# Antibody swaps against aq_532 from Aquifex aeolicus

The target, uncharacterized protein aq_532: SDYLLRAESLFSQLKDANAKEETPYLYGKVKGYYEAIKLYAVEYKEDRIKTLFTLMSKNTKKAVRGAYTEREPLTELITFEPRVYFEEYCDGIMDECFYEKHYEKEKFIELVDYFSLKRRVEFLRNHEGKYCAPFDFGMAEALFNAVSLELMQEKPDEKVLIALREKLEPILVMAEEKLRYAMKKELPCYRNRLSEHIGYWKP

The starting antibody Fv: VH: QVTLKESGPTLVKPTQTLTLTCTFSGFSLSTFGMGVAWIRQPPGKALEWLAHIYWDDDEDYYPALENRLTITKDTSKNQVVLTMTNMDPVDTATYYCARIEGYYDSSGPFDYWGQGTLVTVSS VL: EIVLTQSPDFQSVTPKEKVTITCRASQSIGTYIHWYQQKPDQYPKLLIKYASESISGVPSRFSGSGSGTDFTLTINSLEAEDAATYYCQQSYSWPYTFGQGTKVEIK

Predicted complex (target, then binder):
Amino acid sequence: SDYLLRAESLFSQLKDANAKEETPYLYGKVKGYYEAIKLYAVEYKEDRIKTLFTLMSKNTKKAVRGAYTEREPLTELITFEPRVYFEEYCDGIMDECFYEKHYEKEKFIELVDYFSLKRRVEFLRNHEGKYCAPFDFGMAEALFNAVSLELMQEKPDEKVLIALREKLEPILVMAEEKLRYAMKKELPCYRNRLSEHIGYWKP
Amino acid sequence: QVTLKESGPTLVKPTQTLTLTCTFSGFSLSTFGMGVAWIRQPPGKALEWLAHIYWDDDEDYYPALENRLTITKDTSKNQVVLTMTNMDPVDTATYYCARIEGYYDSSGPFDYWGQGTLVTVSS
Amino acid sequence: EIVLTQSPDFQSVTPKEKVTITCRASQSIGTYIHWYQQKPDQYPKLLIKYASESISGVPSRFSGSGSGTDFTLTINSLEAEDAATYYCQQSYSWPYTFGQGTKVEIK
């Protein structure tokens, strides 16, 4: 397929730049997008492959630039923001009314436990995941972005959502365990960044 | 229909700052994958990429000129602005803006070009 | 930075004959090469993307090939309107660069 040849070129660029070592967060993110693309390729969803490849290629260029400039920025986090609505139920006999809160695409949100995934990814993002578990965090973030993009579709594909969730969970757990260990042991990746964020506490 | 047009001064004195505006229609920089680049061509010479900016605010500059160049966008006005400081006679060139079609692969070509504007740097 | 070297610098060609223009990259760039046509006093026009991919509206007599370091633009049967300067351009890595150009004239 066309995307295989293009991906080969992107990975060559990453190898030439030593991105796995120099920009491990972005390298992981590129890998995560590639894993998502392969899941969509099984289902022959060309338009979704192209969308994810755009993100893959942009993150590749940022990784290469970052390796040469010694800067590795956080890149896109894509979140699905479902609309909220309320259903009114009234008991005419008891003359009572109740309101039940609902989300658009509620069954798909529940299928992947989306709000939990979102909180877990945001926690890593806000608490030095890029430094303490760069590869796993980057990969998890890309797979999470793929979940968000699927939920944004008019008709989300349950089979794809399940496959993405199954691939995302173990990677997310690994990133979380690495971060928890770094926090507990006060490793430089966490300890140094904490001092920088709370600067007035460091003389 | 996609169009781009460059505007700005055609004559600039050495040391002055050049500001060029690219106004485009038929696409938006809020659209996923889209970018705009600036390319110049000195009279009788080859094309030289200067800078680009994408829908996601990613921007890059030609390294030797990065201290002199600034690219910005105004998505609501469909405009991209290039500022180049400390102009010199060697910067005399036709300046083009062009669309980058970066859907699928962000390293896409320059698929639509403006007509260009000749900027002469002379005392 | 990646240097693109085109060959030849200039060609004068009889109508209906085949034109071949080469572009050599200073390092491997996969298929990240694009070809442009620039007629006198005009802006460049995209002809071929990603070494060999056709562009809607470009005559089928234009084709491209190659990968790695050696790339070729071919005009199978030269028309009078094809008199122009042709440029290759790489988008493999920053900074993006152009070849020096190849001028094609009708003999």
């Amino acid at each position: 397929s066309d995307y295989l040849l293009r991906a080969e070129s992107l990975f060559s660029q990453l190898k030439d730049a030593n991105a796995k070592e120099e920009t491990p967060y972005l390298y992981g993110k590129v890998k995560g997008y590639y894993e998502a693309i392969k899941l969509y390729a099984v289902e022959y969803k060309e338009d979704r492959i192209k969308t994810l490849f755009t993100l893959m290629s942009k993150n590749t260029k940022k990784a290469v630039r970052g390796a040469y400039t010694e800067r590795e920025p956080l890149t896109e986090l894509i979140t699905f923001e479902p609309r909220v609505y309320f259903e009114e139920y009234c008991d005419g006999i008891m003359d009572e009314c109740f309101y039940e809160k609902h989300y658009e695409k509620e069954k798909f949100i529940e299928l992947v436990d989306y709000f939990s995934l979102k909180r877990r990814v945001e926690f890593l993002r806000n608490h030095e995941g890029k430094y303490c578990a760069p590869f796993d965090f980057g990969m998890a973030e890309a797979l999470f972005n793929a979940v968000s993009l699927e939920l944004m579709q008019e008709k989300p594909d349950e089979k794809v959502l399940i496959a993405l969730r199954e691939k995302l969970e173990p990677i997310l757990v690994m990133a979380e365990e690495k971060l928890r260990y770094a926090m507990k042991k006060e490793l430089p990746c966490y300890r140094n960044r904490l001092s920088e964020h709370i600067g007035y506490w460091k003389p | 229909q996609v169009t781009l047009k460059e505007s700005g001064p055609t004559l600039v004195k050495p040391t002055q700052t050049l500001t060029l505006t690219c106004t485009f229609s038929g696409f938006s920089l809020s659209t996923f994958g889209m970018g705009v680049a600036w390319i110049r061509q000195p009279p009788g010479k080859a094309l030289e990429w200067l800078a680009h900016i994408y829908w996601d605010d990613d921007e890059d500059y030609y390294p030797a000129l990065e201290n002199r160049l600034t690219i910005t966008k105004d998505t609501s006005k469909n405009q991209v602005v290039l500022t180049m400081t400390n102009m010199d006679p060697v910067d005399t060139a036709t300046y083009y803006c062009a669309r980058i079609e970066g859907y699928y692969d962000s390293s896409g070509p320059f698929d639509y070009w403006g007509q260009g504007t000749l900027v002469t740097v002379s005392s | 930075e990646i240097v693109l070297t085109q060959s030849p610098d200039f060609q004068s060609v009889t109508p209906k004959e085949k034109v071949t223009i080469t572009c050599r990259a200073s390092q491997s760039i996969g298929t990240y090469i694009h070809w442009y046509q620039q007629k006198p006093d005009q802006y460049p026009k995209l002809l071929i993307k990603y070494a060999s991919e056709s562009i809607s509206g470009v005559p089928s007599r234009f084709s491209g090939s190659g990968s790695g370091t050696d790339f070729t633009l071919t005009i199978n049967s030269l028309e009078a309107e094809d008199a122009a300067t042709y440029y290759c351009q790489q988008s493999y890595s920053w900074p993006y660069t152009f070849g020096q150009g190849t001028k094609v004239e009708i003999k």

The site is a helical surface rich in positive side chains, including Arg6, Lys58, Lys61, Lys62 and Arg65. Target residues have no prefix, while H: and L: mark the antibody's heavy and light chains, each numbered sequentially. All structures and binding effects here are computed, and none is measured. Each variant is built on and compared with the working design, the best so far.

## H:Asp58Glu and H:Tyr103Trp

What do a longer acid in CDR-H2 and a larger ring in CDR-H3 do?

The variant is predicted to bind far worse and is dropped. H:Asp58 forms salt bridges with Lys58 and Arg65, while H:Tyr103 rests against Lys50 and hydrogen-bonds to Thr51 and the Asp47 backbone. The variant cannot be placed reliably on the target, so its contacts are unknown.

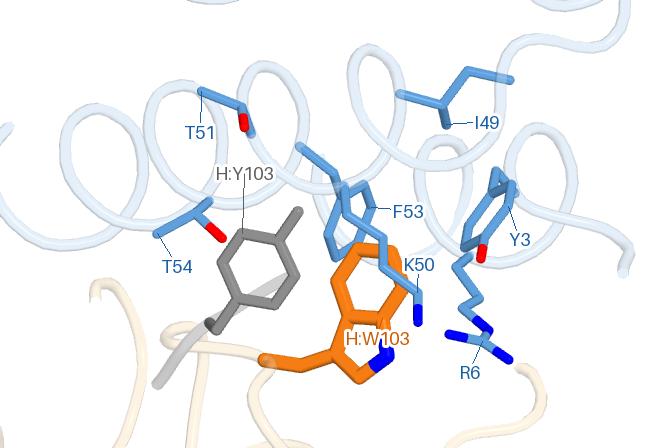
H:Tyr103Trp near Lys50, Thr51 and Phe53, with the old side chain gray, the new one orange and target residues blue. Dashes in these pictures mark polar contacts in a single prediction; the description keeps to bonds found in a majority of the models.

## H:Asp58Glu and L:Ser93Asp

What if the same glutamate comes with an acid in CDR-L3?

This pair is expected to make a much weaker binder, so the starting design stays. L:Ser93 only grazes Lys61, and the new binding arrangement is again uncertain. The shared swap suggests that H:Asp58 tolerates lengthening poorly, though neither variant isolates it.

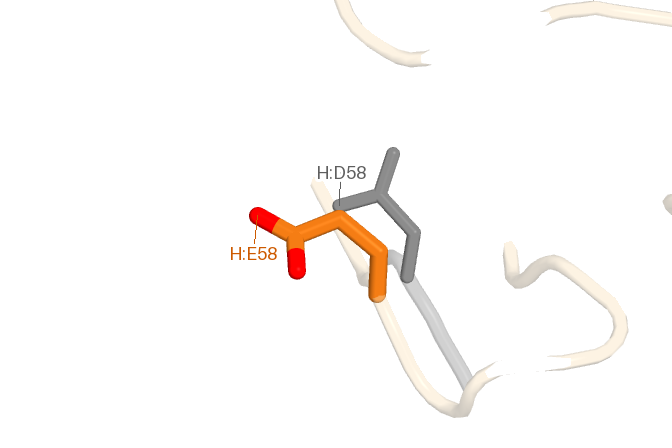
H:Asp58Glu, with the earlier binder overlaid on the new pose and no target residues drawn.

## H:His52Asp and H:Ser107Met

How do an aspartate in CDR-H2 and a methionine in CDR-H3 fare?

They are predicted to stabilize the complex greatly, and both enter the working design. H:His52 has no lasting target contact, whereas the aspartate forms a salt bridge with Lys61. Methionine trades serine's hydrogen bond to Lys61 for packing against Lys61 and Gln13.

Lys61 also gains a hydrogen bond with H:Tyr54, a salt bridge with H:Asp60 and contact with L:Tyr96. The pair probably helps by accommodating both the lysine's charged tip and its hydrocarbon stem.

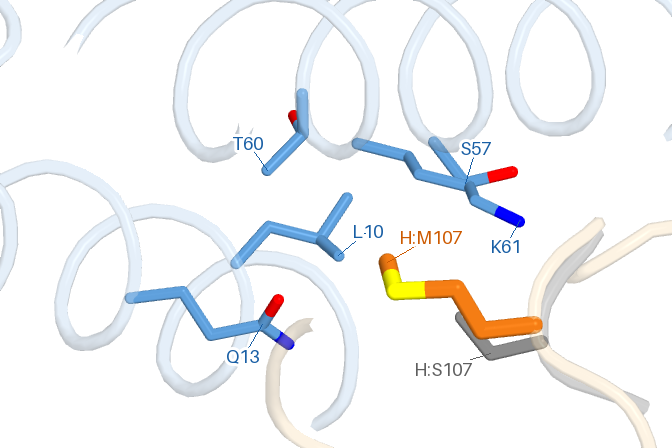
H:Ser107Met among Leu10, Gln13, Ser57, Thr60 and Lys61.

## L:Ser28Arg, L:Ser93Tyr and L:Trp94Leu

What follows from adding arginine to CDR-L1 and moving the aromatic bulk in CDR-L3?

Predicted binding is about the same, and nothing is kept. Neither residue at L:28 engages the target. L:Tyr93 reaches Gln13 and Val64, but leucine only brushes Arg65, where L:Trp94 lies across Arg65, Tyr68 and Thr69. The H:Asp52 salt bridge also disappears, so gains and losses may cancel.

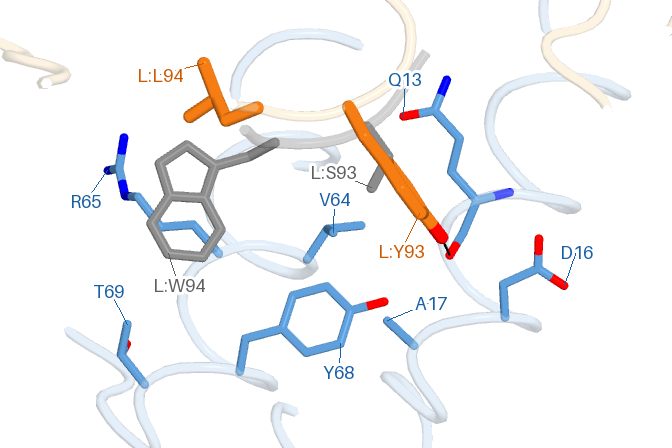
L:Ser93Tyr and L:Trp94Leu beside Gln13, Val64, Arg65 and Tyr68.

## H:Met34Val, H:Glu66Lys and L:Thr31Asn

Does a framework charge reversal matter alongside swaps in CDR-H1 and CDR-L1?

The variant is roughly level by the score and is set aside. Lysine gives up the salt bridge from H:Glu66 to Arg71, H:34 stays out of contact, and L:Asn31 gains only a faint touch on Ser9. That salt bridge appears dispensable.

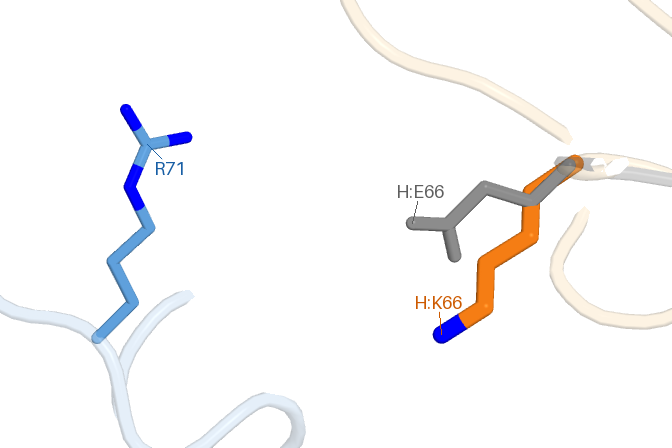
H:Glu66Lys with the target's Arg71.

## H:Met107Gln and L:Ser93Tyr

What happens with a polar amide in CDR-H3 and tyrosine in CDR-L3?

The effect is computed to be about neutral, leaving the working design unchanged. Glutamine still lies against Lys61 and hydrogen-bonds to Gln13. Tyrosine covers Asp16, Ala17 and Val64, where serine makes only glancing contact with Val64 and Tyr68. Loss of the salt bridge between H:Asp105 and Arg6 may offset these additions.

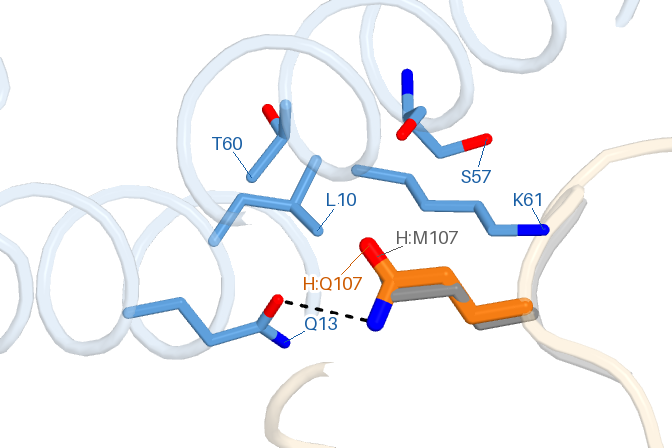
H:Met107Gln near Leu10, Gln13 and Lys61.

## H:Asp52His and H:Met107Gln

And if that glutamine accompanies a return to histidine in CDR-H2?

This variant is far inferior by the score and is discarded. Histidine offers Lys61 a hydrogen bond in place of a salt bridge, and glutamine bonds to Gln13 without packing against Lys61. H:Tyr54 loses its bond to Lys61, while H:Asp58 gains a bridge to that lysine and loses the one to Arg65. Since the previous variant tolerates glutamine, removing the H:Asp52 charge is the likelier cause.

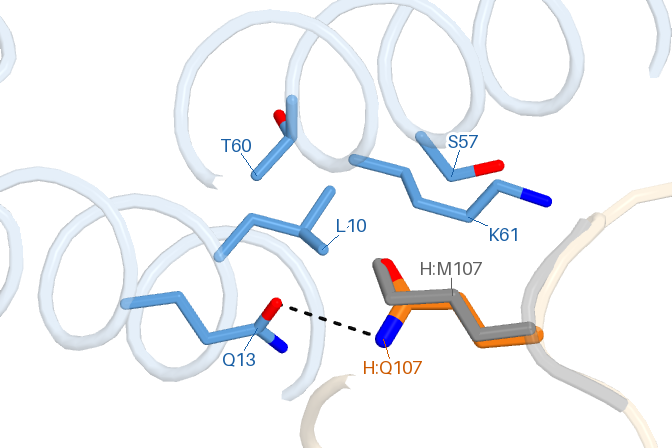
H:Met107Gln with Gln13, Ser57, Thr60 and Lys61.

## H:Asp52His, H:Met107Ser and L:Ser93Thr

How does the original heavy chain do with threonine in CDR-L3?

It is predicted to bind much worse, and the swaps are not retained. Histidine makes no stable contact, serine scarcely reaches Lys61, and H:Asp60 and L:Tyr96 both let go of that lysine. Threonine merely skims Val64, so dismantling the contacts around Lys61 probably explains the drop.

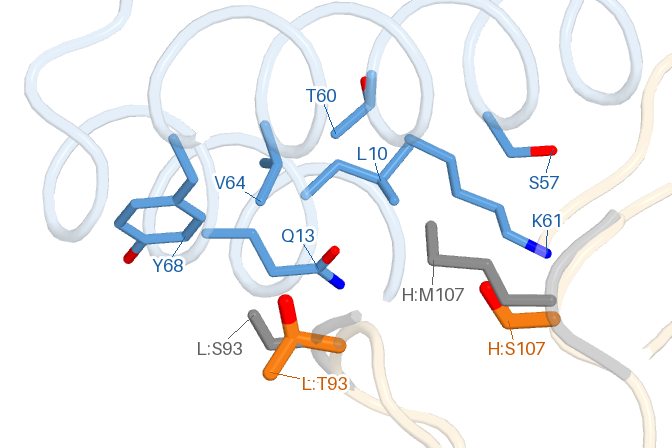
H:Met107Ser and L:Ser93Thr near Gln13, Lys61, Val64 and Tyr68.

## H:Glu66Lys, H:Gly102Ala and L:Ser93Tyr

What comes of combining the framework lysine, the CDR-L3 tyrosine and an alanine in CDR-H3?

The result is expected to be a stronger binder, and all three swaps are carried forward. Tyrosine again settles against Asp16, Ala17 and Val64, and H:Met107 adds contact with Thr60, although the Arg71 salt bridge goes. Alanine, like glycine, hardly meets Thr54, but might stiffen the loop. No single swap can take the credit, as both the tyrosine and the lysine also occur in neutral variants.

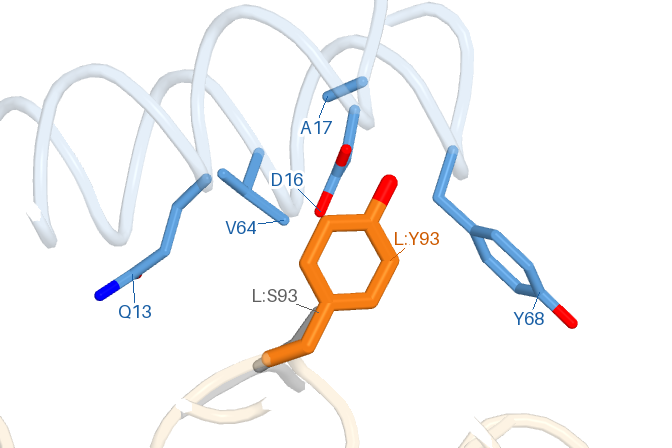
L:Ser93Tyr beside Gln13, Asp16, Ala17 and Val64.

## H:Phe32Glu, H:Trp55Leu and H:Asp56Tyr

What does redistributing rings and acids across CDR-H1 and CDR-H2 do?

It is computed to be highly unfavorable, so the working design stands. H:Phe32 covers Thr51, Thr54 and Leu55, H:Trp55 leans on Thr54 and Lys58, and H:Asp56 pairs with Lys58 and Lys62. No dependable placement emerges for the variant, plausibly because aromatic packing and charge pairing are disrupted together.

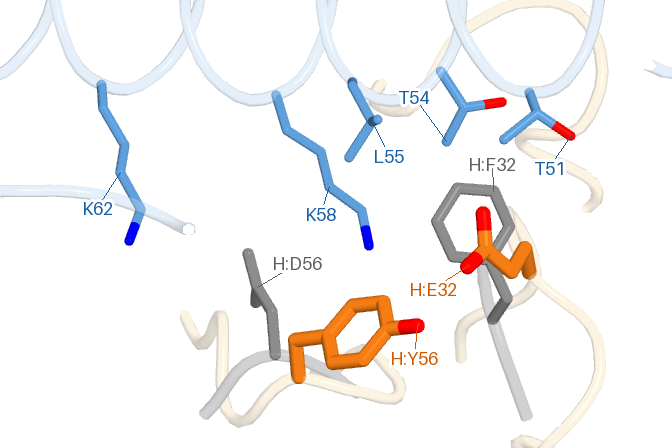
H:Phe32Glu and H:Asp56Tyr with Thr51, Thr54, Leu55, Lys58 and Lys62.

## H:Ser106Ala and H:Met107Gln

How do alanine and glutamine behave side by side in CDR-H3?

Expected binding hardly moves, and the pair is not adopted. Alanine loses serine's hydrogen bond to the Thr54 backbone but keeps its contacts with Ser57 and Lys58. Glutamine exchanges methionine's packing against Leu10, Gln13, Thr60 and Lys61 for a bond to Gln13. New hydrogen bonds from H:Tyr104 and L:Tyr92 to the target backbone may compensate.

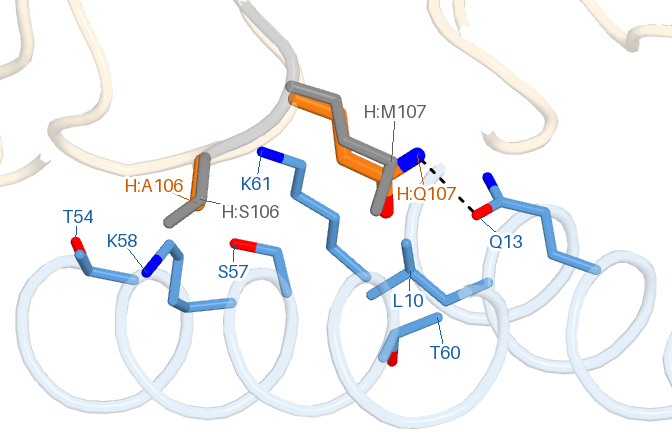
H:Ser106Ala and H:Met107Gln near Gln13, Thr54, Ser57 and Lys61.

## H:Ala102Gly, H:Met107Ser and L:Tyr93Ser

What if three positions in CDR-H3 and CDR-L3 regain their starting residues?

The reversal is predicted to destabilize the complex severely and is rejected. H:Ser107 just grazes Ser57, L:Ser93 leaves Asp16, Ala17 and Val64, and contact at H:102 remains marginal. H:Tyr54, H:Trp55 and H:Asp60 lose packing too. H:Asp52 is still present, so its charge apparently cannot make up for the smaller side chains.

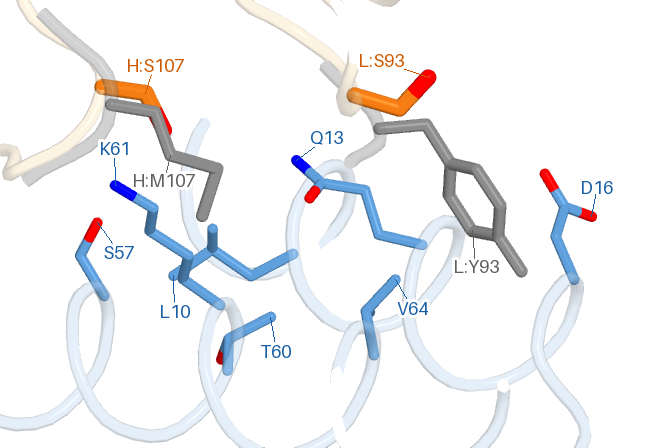
H:Met107Ser and L:Tyr93Ser among Leu10, Gln13, Asp16, Lys61 and Val64.

## H:Ser106Ala and L:Tyr96Trp

Does the alanine at H:106 make a difference alongside a larger CDR-L3 ring?

The score is essentially unchanged, and the working design stays as it is. Tryptophan sits against Lys61 as tyrosine does, and alanine holds on to Ser57 and Lys58. H:Tyr104 loses a backbone bond with Thr54 and gains one to Ser57, which suggests a reshuffling of similar contacts.

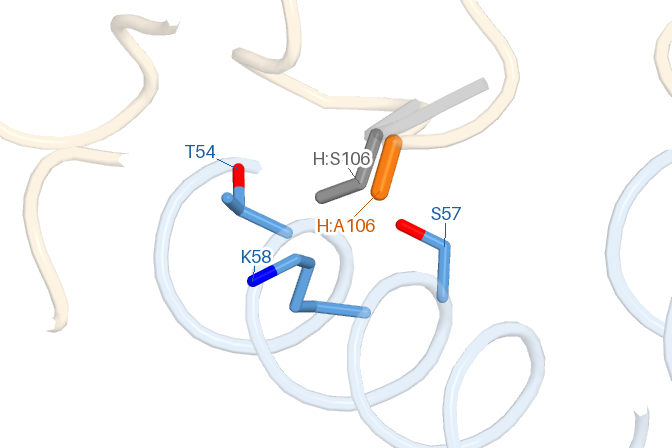
H:Ser106Ala beside Thr54, Ser57 and Lys58.

## H:Ser106Ala

What does this alanine do alone?

It is predicted to bind slightly better and is kept. The backbone hydrogen bond to Ser57 and the packing against Ser57 and Lys58 persist, while the bond to Thr54 and the contact between H:Met107 and Gln13 vanish. These contacts do not explain the small gain, though a methyl group may be easier to bury than a hydroxyl.

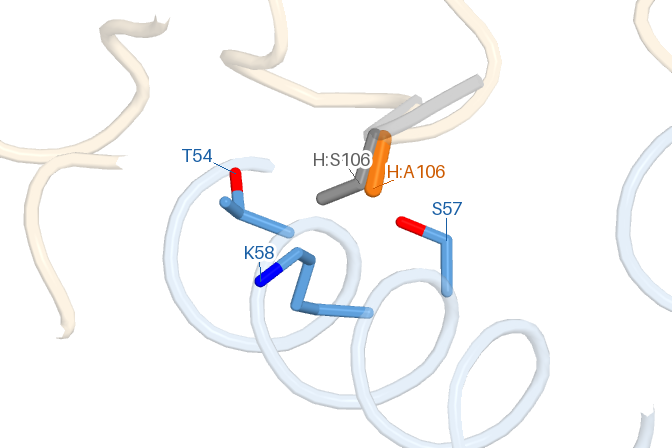
H:Ser106Ala with the target's Thr54, Ser57 and Lys58.

## The resulting design and what the target wants

The best design overall carries H:His52Asp, H:Glu66Lys, H:Gly102Ala, H:Ser106Ala, H:Ser107Met and L:Ser93Tyr. It is predicted to bind far better than the start, with a confidently modelled interface.

Its sequence: VH: QVTLKESGPTLVKPTQTLTLTCTFSGFSLSTFGMGVAWIRQPPGKALEWLADIYWDDDEDYYPALKNRLTITKDTSKNQVVLTMTNMDPVDTATYYCARIEAYYDAMGPFDYWGQGTLVTVSS VL: EIVLTQSPDFQSVTPKEKVTITCRASQSIGTYIHWYQQKPDQYPKLLIKYASESISGVPSRFSGSGSGTDFTLTINSLEAEDAATYYCQQSYYWPYTFGQGTKVEIK

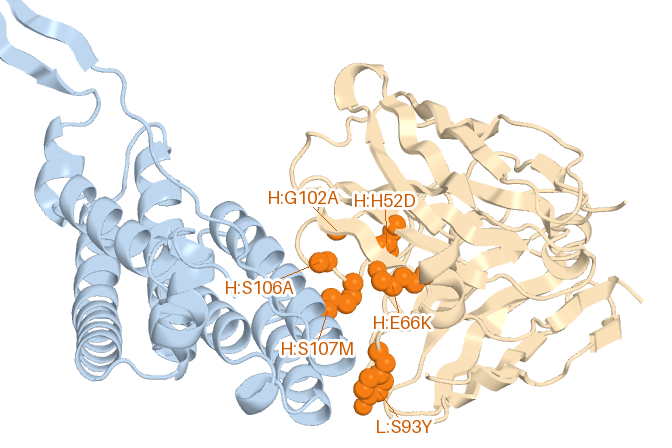
The whole final complex, with the target pale blue, the binder pale orange and side chains that differ from the start as orange spheres.

The predictions favor short acids in CDR-H2 facing the target's positive charges: H:Asp52 for Lys61, and H:Asp56, H:Asp58 and H:Asp60 for the Lys58, Lys62 and Arg65 cluster. They also favor surrounding Lys61 with H:Tyr54, an aromatic ring at L:96 and a long side chain at H:107, where methionine is retained and glutamine is tolerated alongside H:Asp52.

H:Phe32, H:Trp55, H:Tyr103, H:Tyr104, L:Tyr92 and L:Trp94 supply aromatic packing, while H:Asp105 and L:Glu53 pair with Arg6. Alanine is mildly preferred at H:106, and L:Tyr93, H:Ala102 and H:Lys66 are supported only as a group.

The predictions disfavor combinations that put histidine at H:52, serine at H:107 or glutamate at H:58, as well as the joint swap of H:Phe32, H:Trp55 and H:Asp56 to glutamate, leucine and tyrosine.